The target is a STAS domain-containing protein from Gluconobacter.

Target sequence (possibly a single domain): MDVLVLPEMLDTGYAVPFSELLKNEDKGFCLDGSHVARVGGLCFQLMVSAYRTAQQQNASFEIRNASDAMRESLRIMGGDFLLTAGEKA

Starting nanobody, numbered sequentially along the chain: QVQLVESGGGMVQPGGSLRLSCAASGFLFRYYAMSWVRRAPGKGPEWVSSISVAGTKALYADSVKGRFTISRDNAKNTLYLQMNSLKPEDTALYYCAKTKYARNIKNADWGQGTQVTVSS

The predicted pose of the binder on its target:
């Protein structure tokens, strides 16, 4: 599984590159969140969009190694489902 | 338009060192993983090393681990490969690549390459 390593700041400056990196995925998404210190609203919406795309394509969406800061940001924004989406029963 | 220009190659004896540079333009360099790929005579491309967007995670092919060091300077839009303890099997055309993923060179953007020759 190819993994997209996320930068420290998922802010407005990353939104355009992030949208480009998330396009053209036909086998699902795997993100490494180990360096993430901040999640902005635009990048959050891009992750939600990628999650919805993966569901429509019956493909996976996974965030690996999410930092404590990333986990907390996602919980506050109502995005906990992004953290558990790759979990297997 | 992505442009990648490699330099720093040359002829060196076994055990020698070289430092490769890659000047990048036409994209937001600091937001993309970067890789070095090499092509030995008569062979296909071989992944050598990758570096994460912040430069904090580096990965190496087993054949170069411990001898090569990848680095980047995001302020100068430049990628580097320090090659130490060079061996004849390191002889190849070395390419700088803009890659989405580490270790994966599929659909990468490439430079023209810089030749490294290691011989007695």
């Amino acid at each position: 599984m190819d993994v997209l390593v996320l930068p420290e700041m998922l802010d407005t400056g990353y939104a355009v590159p992030f949208s480009e990196l998330l396009k053209n995925e036909d086998k699902g998404f795997c993100l490494d969140g180990s360096h993430v210190a901040r999640v902005g609203g635009l990048c959050f919406q891009l992750m939600v969009s990628a999650y919805r795309t993966a569901q429509q394509q019956n493909a996976s969406f996974e965030i690996r190694n999410a930092s404590d800061a990333m986990r907390e940001s996602l919980r506050i924004m109502g995005g906990d489902f992004l953290l558990t989406a790759g979990e297997k029963a | 338009q992505v442009q990648l220009v490699e330099s720093g190659g040359g002829m060196v004896q076994p055990g020698g060192s070289l430092r490769l540079s890659c000047a990048a333009s036409g994209f937001l360099f600091r937001y993309y993983a970067m890789s070095w790929v090499r092509r030995a005579p008569g062979k296909g491309p071989e992944w050598v090393s990758s570096i994460s967007v912040a430069g904090t995670k580096a990965l190496y092919a087993d054949s170069v681990k411990g001898r090569f060091t990848i680095s980047r300077d995001n302020a100068k839009n430049t990628l580097y490969l320090q090659m130490n303890s060079l061996k004849p099997e390191d002889t190849a055309l070395y390419y700088c690549a803009k890659t989405k993923y580490a270790r994966n060179i599929k659909n990468a953007d490439w430079g023209q390459g810089t030749q490294v020759t290691v011989s007695s």

All structures and effects on binding described here come from computational prediction, and none has been measured.

## Trial 1: Y32→L + Y101→R

As far as binding the target goes, Y32→L + Y101→R is predicted to be strongly detrimental. In the starting binder, Y32 of CDR1 hydrogen-bonds to target E20 and rests against L21, while Y101 of CDR3 lies along target D2, V3 and L4 and hydrogen-bonds to E25. With both tyrosines replaced, the binder has no reliable placement, and the two effects cannot be separated here.

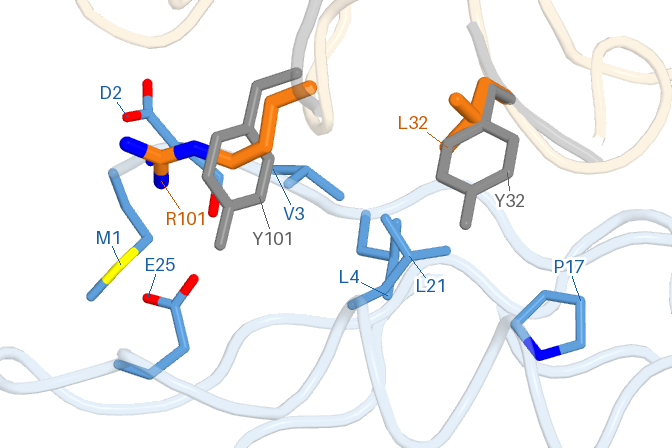
Y32→L + Y101→R laid onto the earlier pose, with old side chains gray, new ones orange and target residues, including D2, L21 and E25, blue. In every panel, a dashed line is a polar contact in that particular model; the text counts only contacts that most of the models share.

## Trial 2: Y31→N + K100→R

With Y31→N + K100→R, predicted target engagement falls far below that of the running best. Binder Y31, in CDR1, covers target G13, Y14 and P17. Binder K100, in CDR3, hydrogen-bonds to the backbone of target L21 and K23 and forms a salt bridge with E25. Asparagine gives up the ring, and arginine keeps the charge but reshapes it; either might explain why no dependable complex emerges.

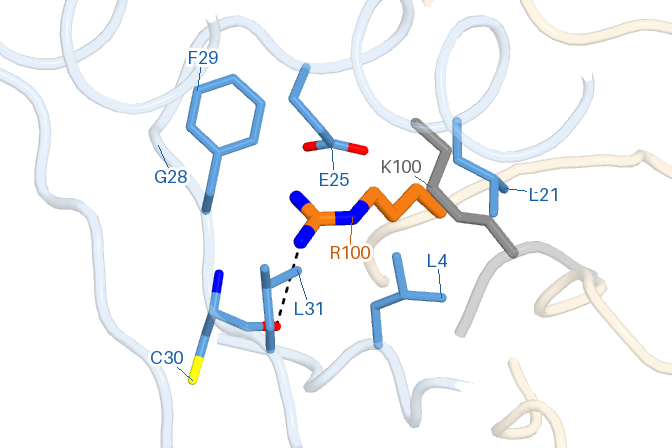
K100→R near target L4, L21 and E25.

## Trial 3: V53→I

V53→I seems to diminish predicted affinity sharply. The binder's valine, in CDR2, touches target P7, whereas the isoleucine variant cannot be placed with confidence. The contacts do not explain so large a penalty for one added carbon.

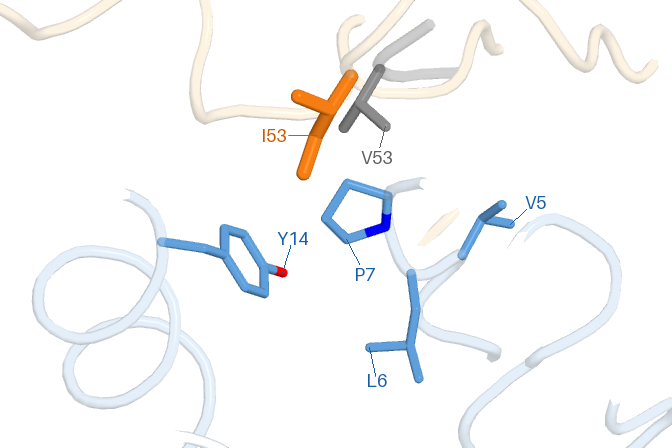
V53→I beside target V5, L6, P7 and Y14.

## Trial 4: Y101→R

For target binding, Y101→R alone is expected to be highly detrimental. The binding mode becomes uncertain, so this edit suffices for a loss like that in trial 1. A positive charge might appear suited to target D2 and E25, but flexible arginine probably cannot replace a flat ring against V3 and L4.

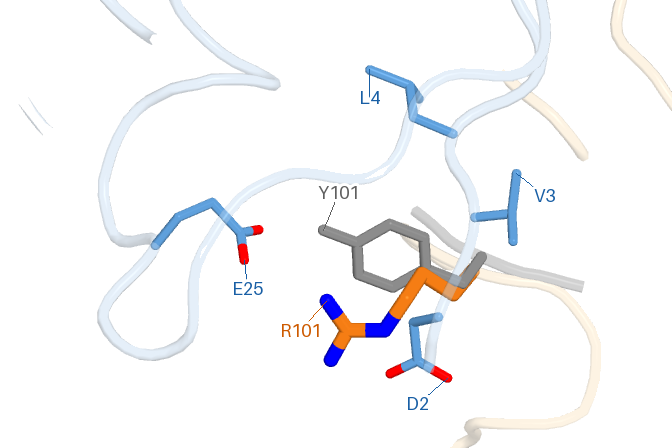
Y101→R laid onto the earlier pose, with target D2, V3, L4 and E25.

## Trial 5: S52→E

The computed effect of S52→E is a large improvement in target engagement, and the variant becomes the running best. Serine at this CDR2 position has no consistent partner, but glutamate reaches target V5. Nearby, binder V53 gains contact with target V5, and binder A54 with target H35. No salt bridge appears for the glutamate, which suggests that its benefit lies in reach and packing.

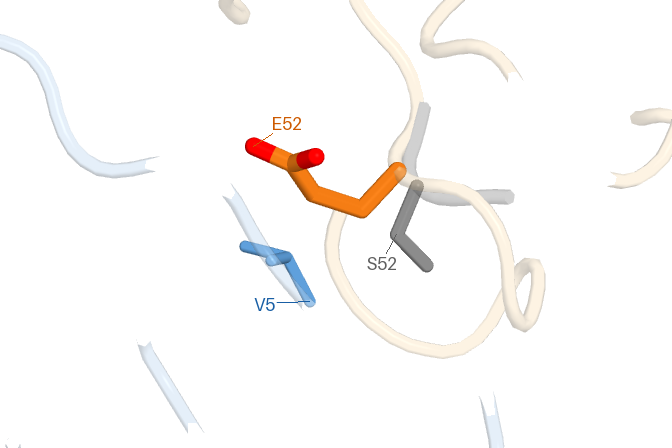
S52→E beside target V5.

## Trial 6: Y101→L

Y101→L appears to weaken modelled affinity greatly. Leucine still meets target D2 and L4, but the contact with V3 and the hydrogen bond to E25 disappear. Hydrophobic character alone seems insufficient at this partly acidic site.

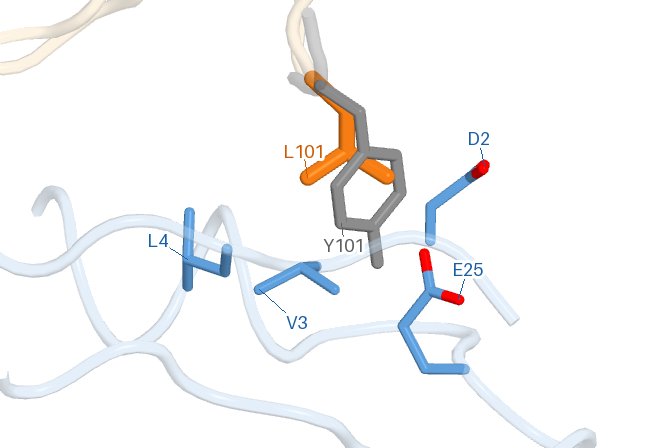
Y101→L with target D2, V3, L4 and E25.

## Trial 7: E52→N

In terms of predicted binding, E52→N is severely detrimental. The glutamate that leans on target V5 gives way to a shorter, neutral amide, and the complex is no longer well defined. Lost reach is a plausible cause, although length and charge change together here.

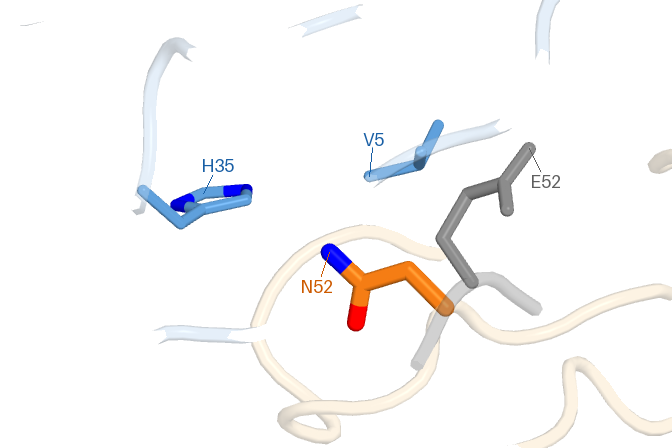
E52→N near target V5 and H35.

## Trial 8: Y31→I

Y31→I leaves computed engagement much reduced relative to the running best. Binder Y31 now spans target P7, G13, Y14 and P17, and with isoleucine no trustworthy arrangement is found. Proline rings and the exposed backbone at glycine often pair well with an aromatic face, which a branched aliphatic group probably cannot imitate.

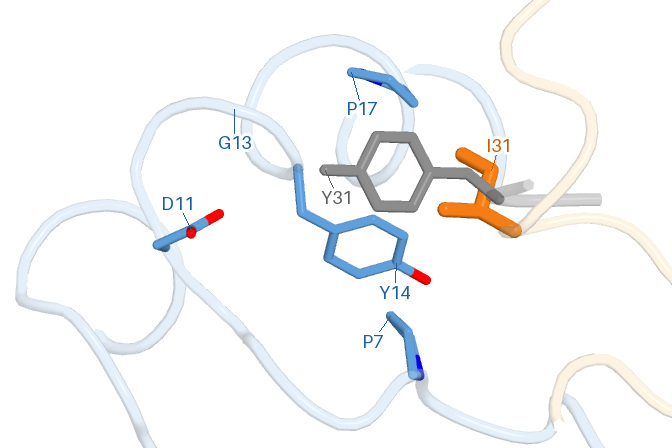
Y31→I among target P7, G13, Y14 and P17.

## Trial 9: A54→Y

A54→Y seems to leave predicted affinity about where it is. Alanine at this CDR2 position touches target H35. Tyrosine keeps that contact, extends to target P7 and E8, and hydrogen-bonds to the E8 backbone. Why the wider footprint brings no clear gain is not evident, and the running best retains alanine.

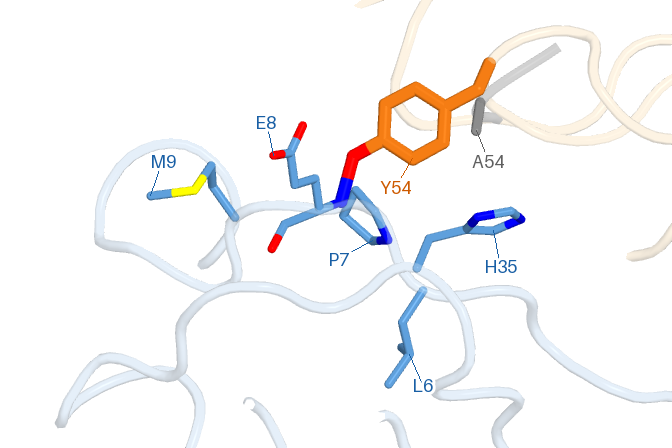
A54→Y with target P7, E8 and H35.

## Trial 10: E52→Q + V53→I

As far as binding goes, E52→Q + V53→I is predicted to be beneficial, and both edits are carried forward. Glutamine preserves the contact with target V5, so a negative charge appears unnecessary at binder position 52. Isoleucine spreads over target V5, L6 and P7, where valine meets only V5, although binder A54 loses touch with target H35.

Neither edit can take the credit alone. Since V53→I is strongly unfavorable beside serine in trial 3, its effect appears to depend on its neighbor.

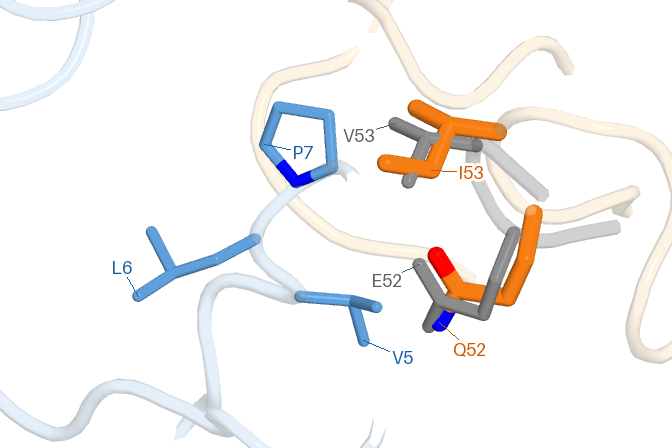
E52→Q + V53→I along target V5, L6 and P7.

## Trial 11: Y31→N + Y101→H

Modelled engagement drops steeply from the running best with Y31→N + Y101→H. The binder gives up the tyrosine over target P7, G13, Y14 and P17 and the one bonded to target E25, and its placement becomes unreliable. Histidine is aromatic and can hydrogen-bond, but may be too short; its share of the loss is not isolated.

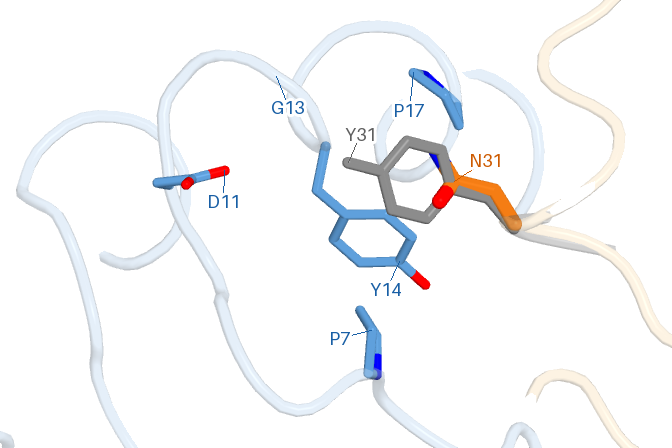
Y31→N laid onto the earlier pose, with target P7, G13, Y14 and P17.

## Trial 12: T56→D

T56→D seems to enhance predicted affinity and joins the running best. Threonine at this CDR2 position hydrogen-bonds to target H35 in the starting design, but by now only grazes it. Aspartate restores a hydrogen bond, plausibly because its carboxylate is a good acceptor for a histidine NH group.

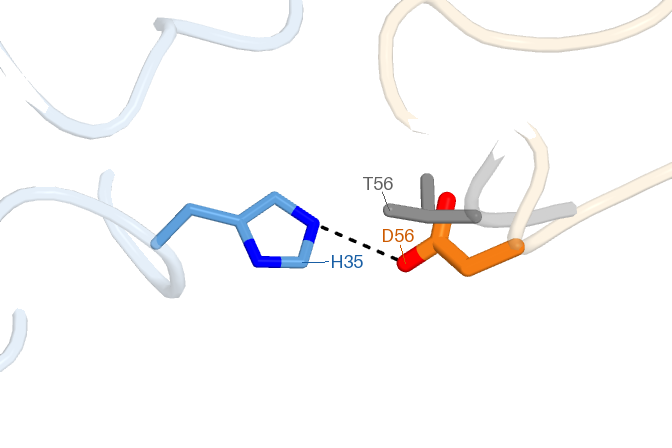
T56→D beside target H35.

## Trial 13: Y101→W

Where target binding is concerned, Y101→W is computed to be very detrimental. Tryptophan covers the same target residues as tyrosine, D2, V3, L4 and E25, but makes no hydrogen bond to E25. Binder N104, also in CDR3, stops packing against target D2. The missing hydroxyl may matter, and the larger ring may also disturb the loop.

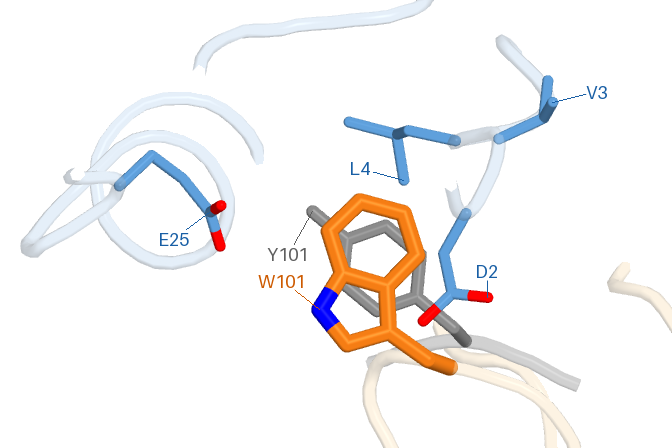
Y101→W against target D2, V3, L4 and E25.

## Trial 14: D56→S + K100→Y

The expected effect of D56→S + K100→Y is a large reduction in engagement. The edits remove the carboxylate that bonds to target H35 and the lysine that links target E25 with the backbone of L21 and K23. No convincing complex remains to show what the replacements do, so the loss belongs to the pair.

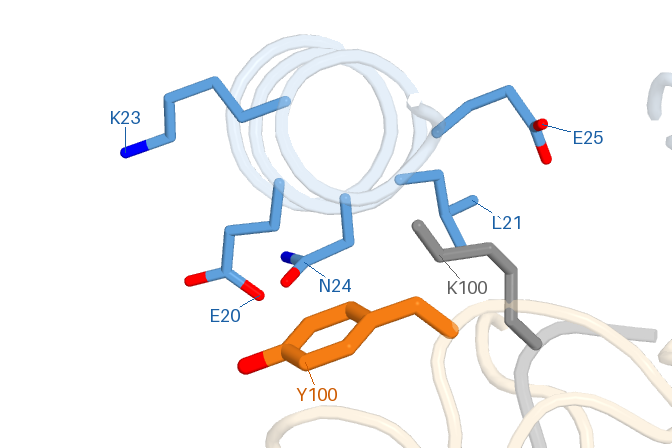
K100→Y near target L21, K23 and E25.

## Trial 15: Y32→N

Y32→N appears to cut computed affinity drastically. Binder Y32 sits against target P17 and L21 while hydrogen-bonding to E20, and the asparagine variant has no settled position on the target. Its small amide probably cannot both cover the nonpolar face of this helix and reach the glutamate.

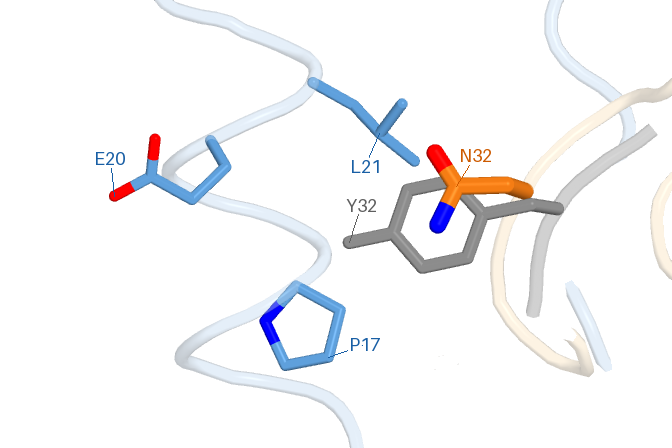
Y32→N facing target P17, E20 and L21.

## Trial 16: K100→Y + Y101→G

For binding, K100→Y + Y101→G is predicted to be detrimental. In place of the lysine's salt bridge and backbone bonds, binder Y100 contacts target E20, L21 and N24 and hydrogen-bonds to E20. Binder G101 merely brushes target D2.

Elsewhere in the binder, the A102 backbone gains a hydrogen bond to target D2, N104 loses its own, and N107 bonds to target N24. CDR3 thus seems to find an alternative arrangement that falls short of the original.

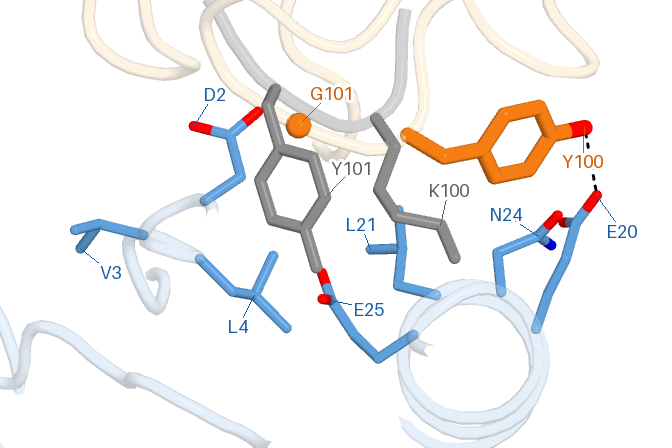
K100→Y + Y101→G with target D2, E20, L21, N24 and E25.

## Trial 17: Y101→G

Y101→G alone reduces predicted engagement relative to the running best. Only a faint contact with target D2 remains at this position. Binder K100 also loses its bond to the target L21 backbone and its salt bridge with E25, and binder N104 no longer packs against target D2, suggesting that the tyrosine positions its neighbors.

The penalty is milder than for arginine, leucine or tryptophan, although the backgrounds are not all the same. An ill-fitting side chain may cost more here than an absent one.

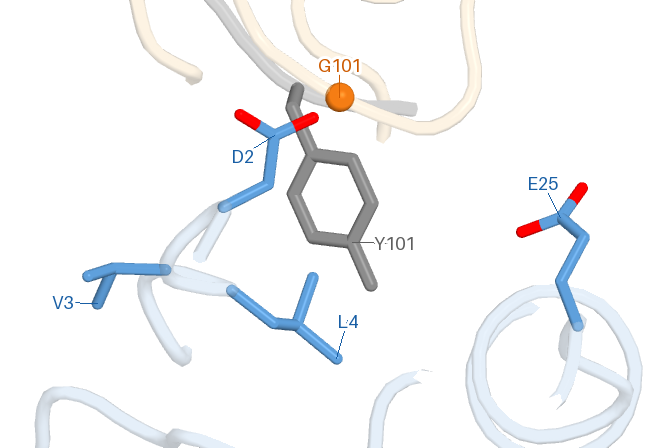
Y101→G beside target D2, V3, L4 and E25.

## Trial 18: Y32→D + Q52→W

Y32→D + Q52→W seems to diminish modelled affinity severely, leaving the binder's orientation unresolved. Aspartate removes the ring from target P17 and L21 and may repel E20, while tryptophan may be too bulky where glutamine meets target V5. Neither explanation is tested separately.

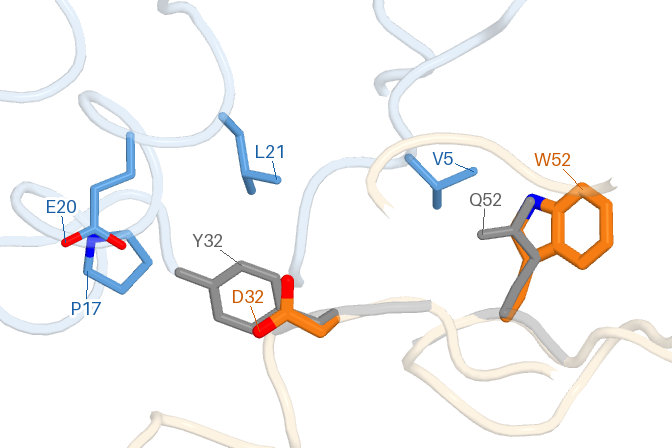
Y32→D + Q52→W laid onto the earlier pose, with target V5, P17, E20 and L21.

## What the predictions favor

The best design overall carries S52→Q + V53→I + T56→D, all in CDR2. Its interface is confidently modelled, and its predicted binding is far better than that of the start.

Final sequence: QVQLVESGGGMVQPGGSLRLSCAASGFLFRYYAMSWVRRAPGKGPEWVSSIQIAGDKALYADSVKGRFTISRDNAKNTLYLQMNSLKPEDTALYYCAKTKYARNIKNADWGQGTQVTVSS

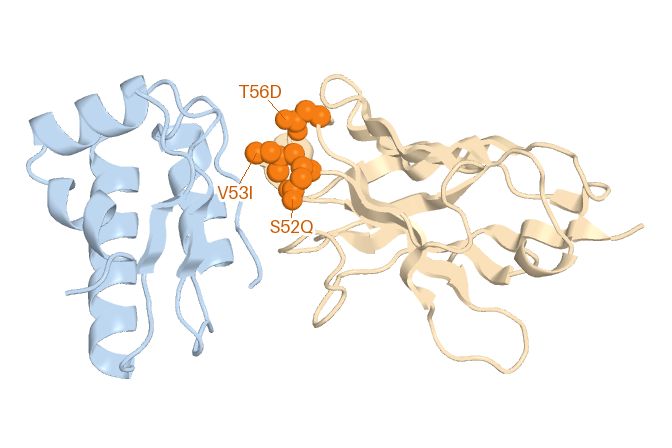
The final complex, with the target pale blue, the binder pale orange and side chains that differ from the start as orange spheres.

The predictions favor a binder anchored by tyrosines and a lysine. In CDR1, Y31 supplies an aromatic face for target P7, G13, Y14 and P17, while Y32 combines packing on target P17 and L21 with a hydrogen bond to E20. In CDR3, K100 pairs with target E25 and the nearby backbone, and Y101 covers target D2 to L4 while also bonding to E25. Binder L28 and N104 contact target P17 and D2 respectively, but alternatives to them are untested.

In CDR2, the preference is for glutamine or glutamate at position 52 to reach target V5, isoleucine at 53 when paired with that glutamine, and aspartate at 56 for target H35. Tyrosine at binder position 54 is tolerated without clear benefit. The predictions argue against short side chains at 52, isoleucine at 53 beside serine, and replacing the anchoring tyrosines, even with tryptophan at 101. Replacing K100 also looks unfavorable, although that evidence comes only from paired edits.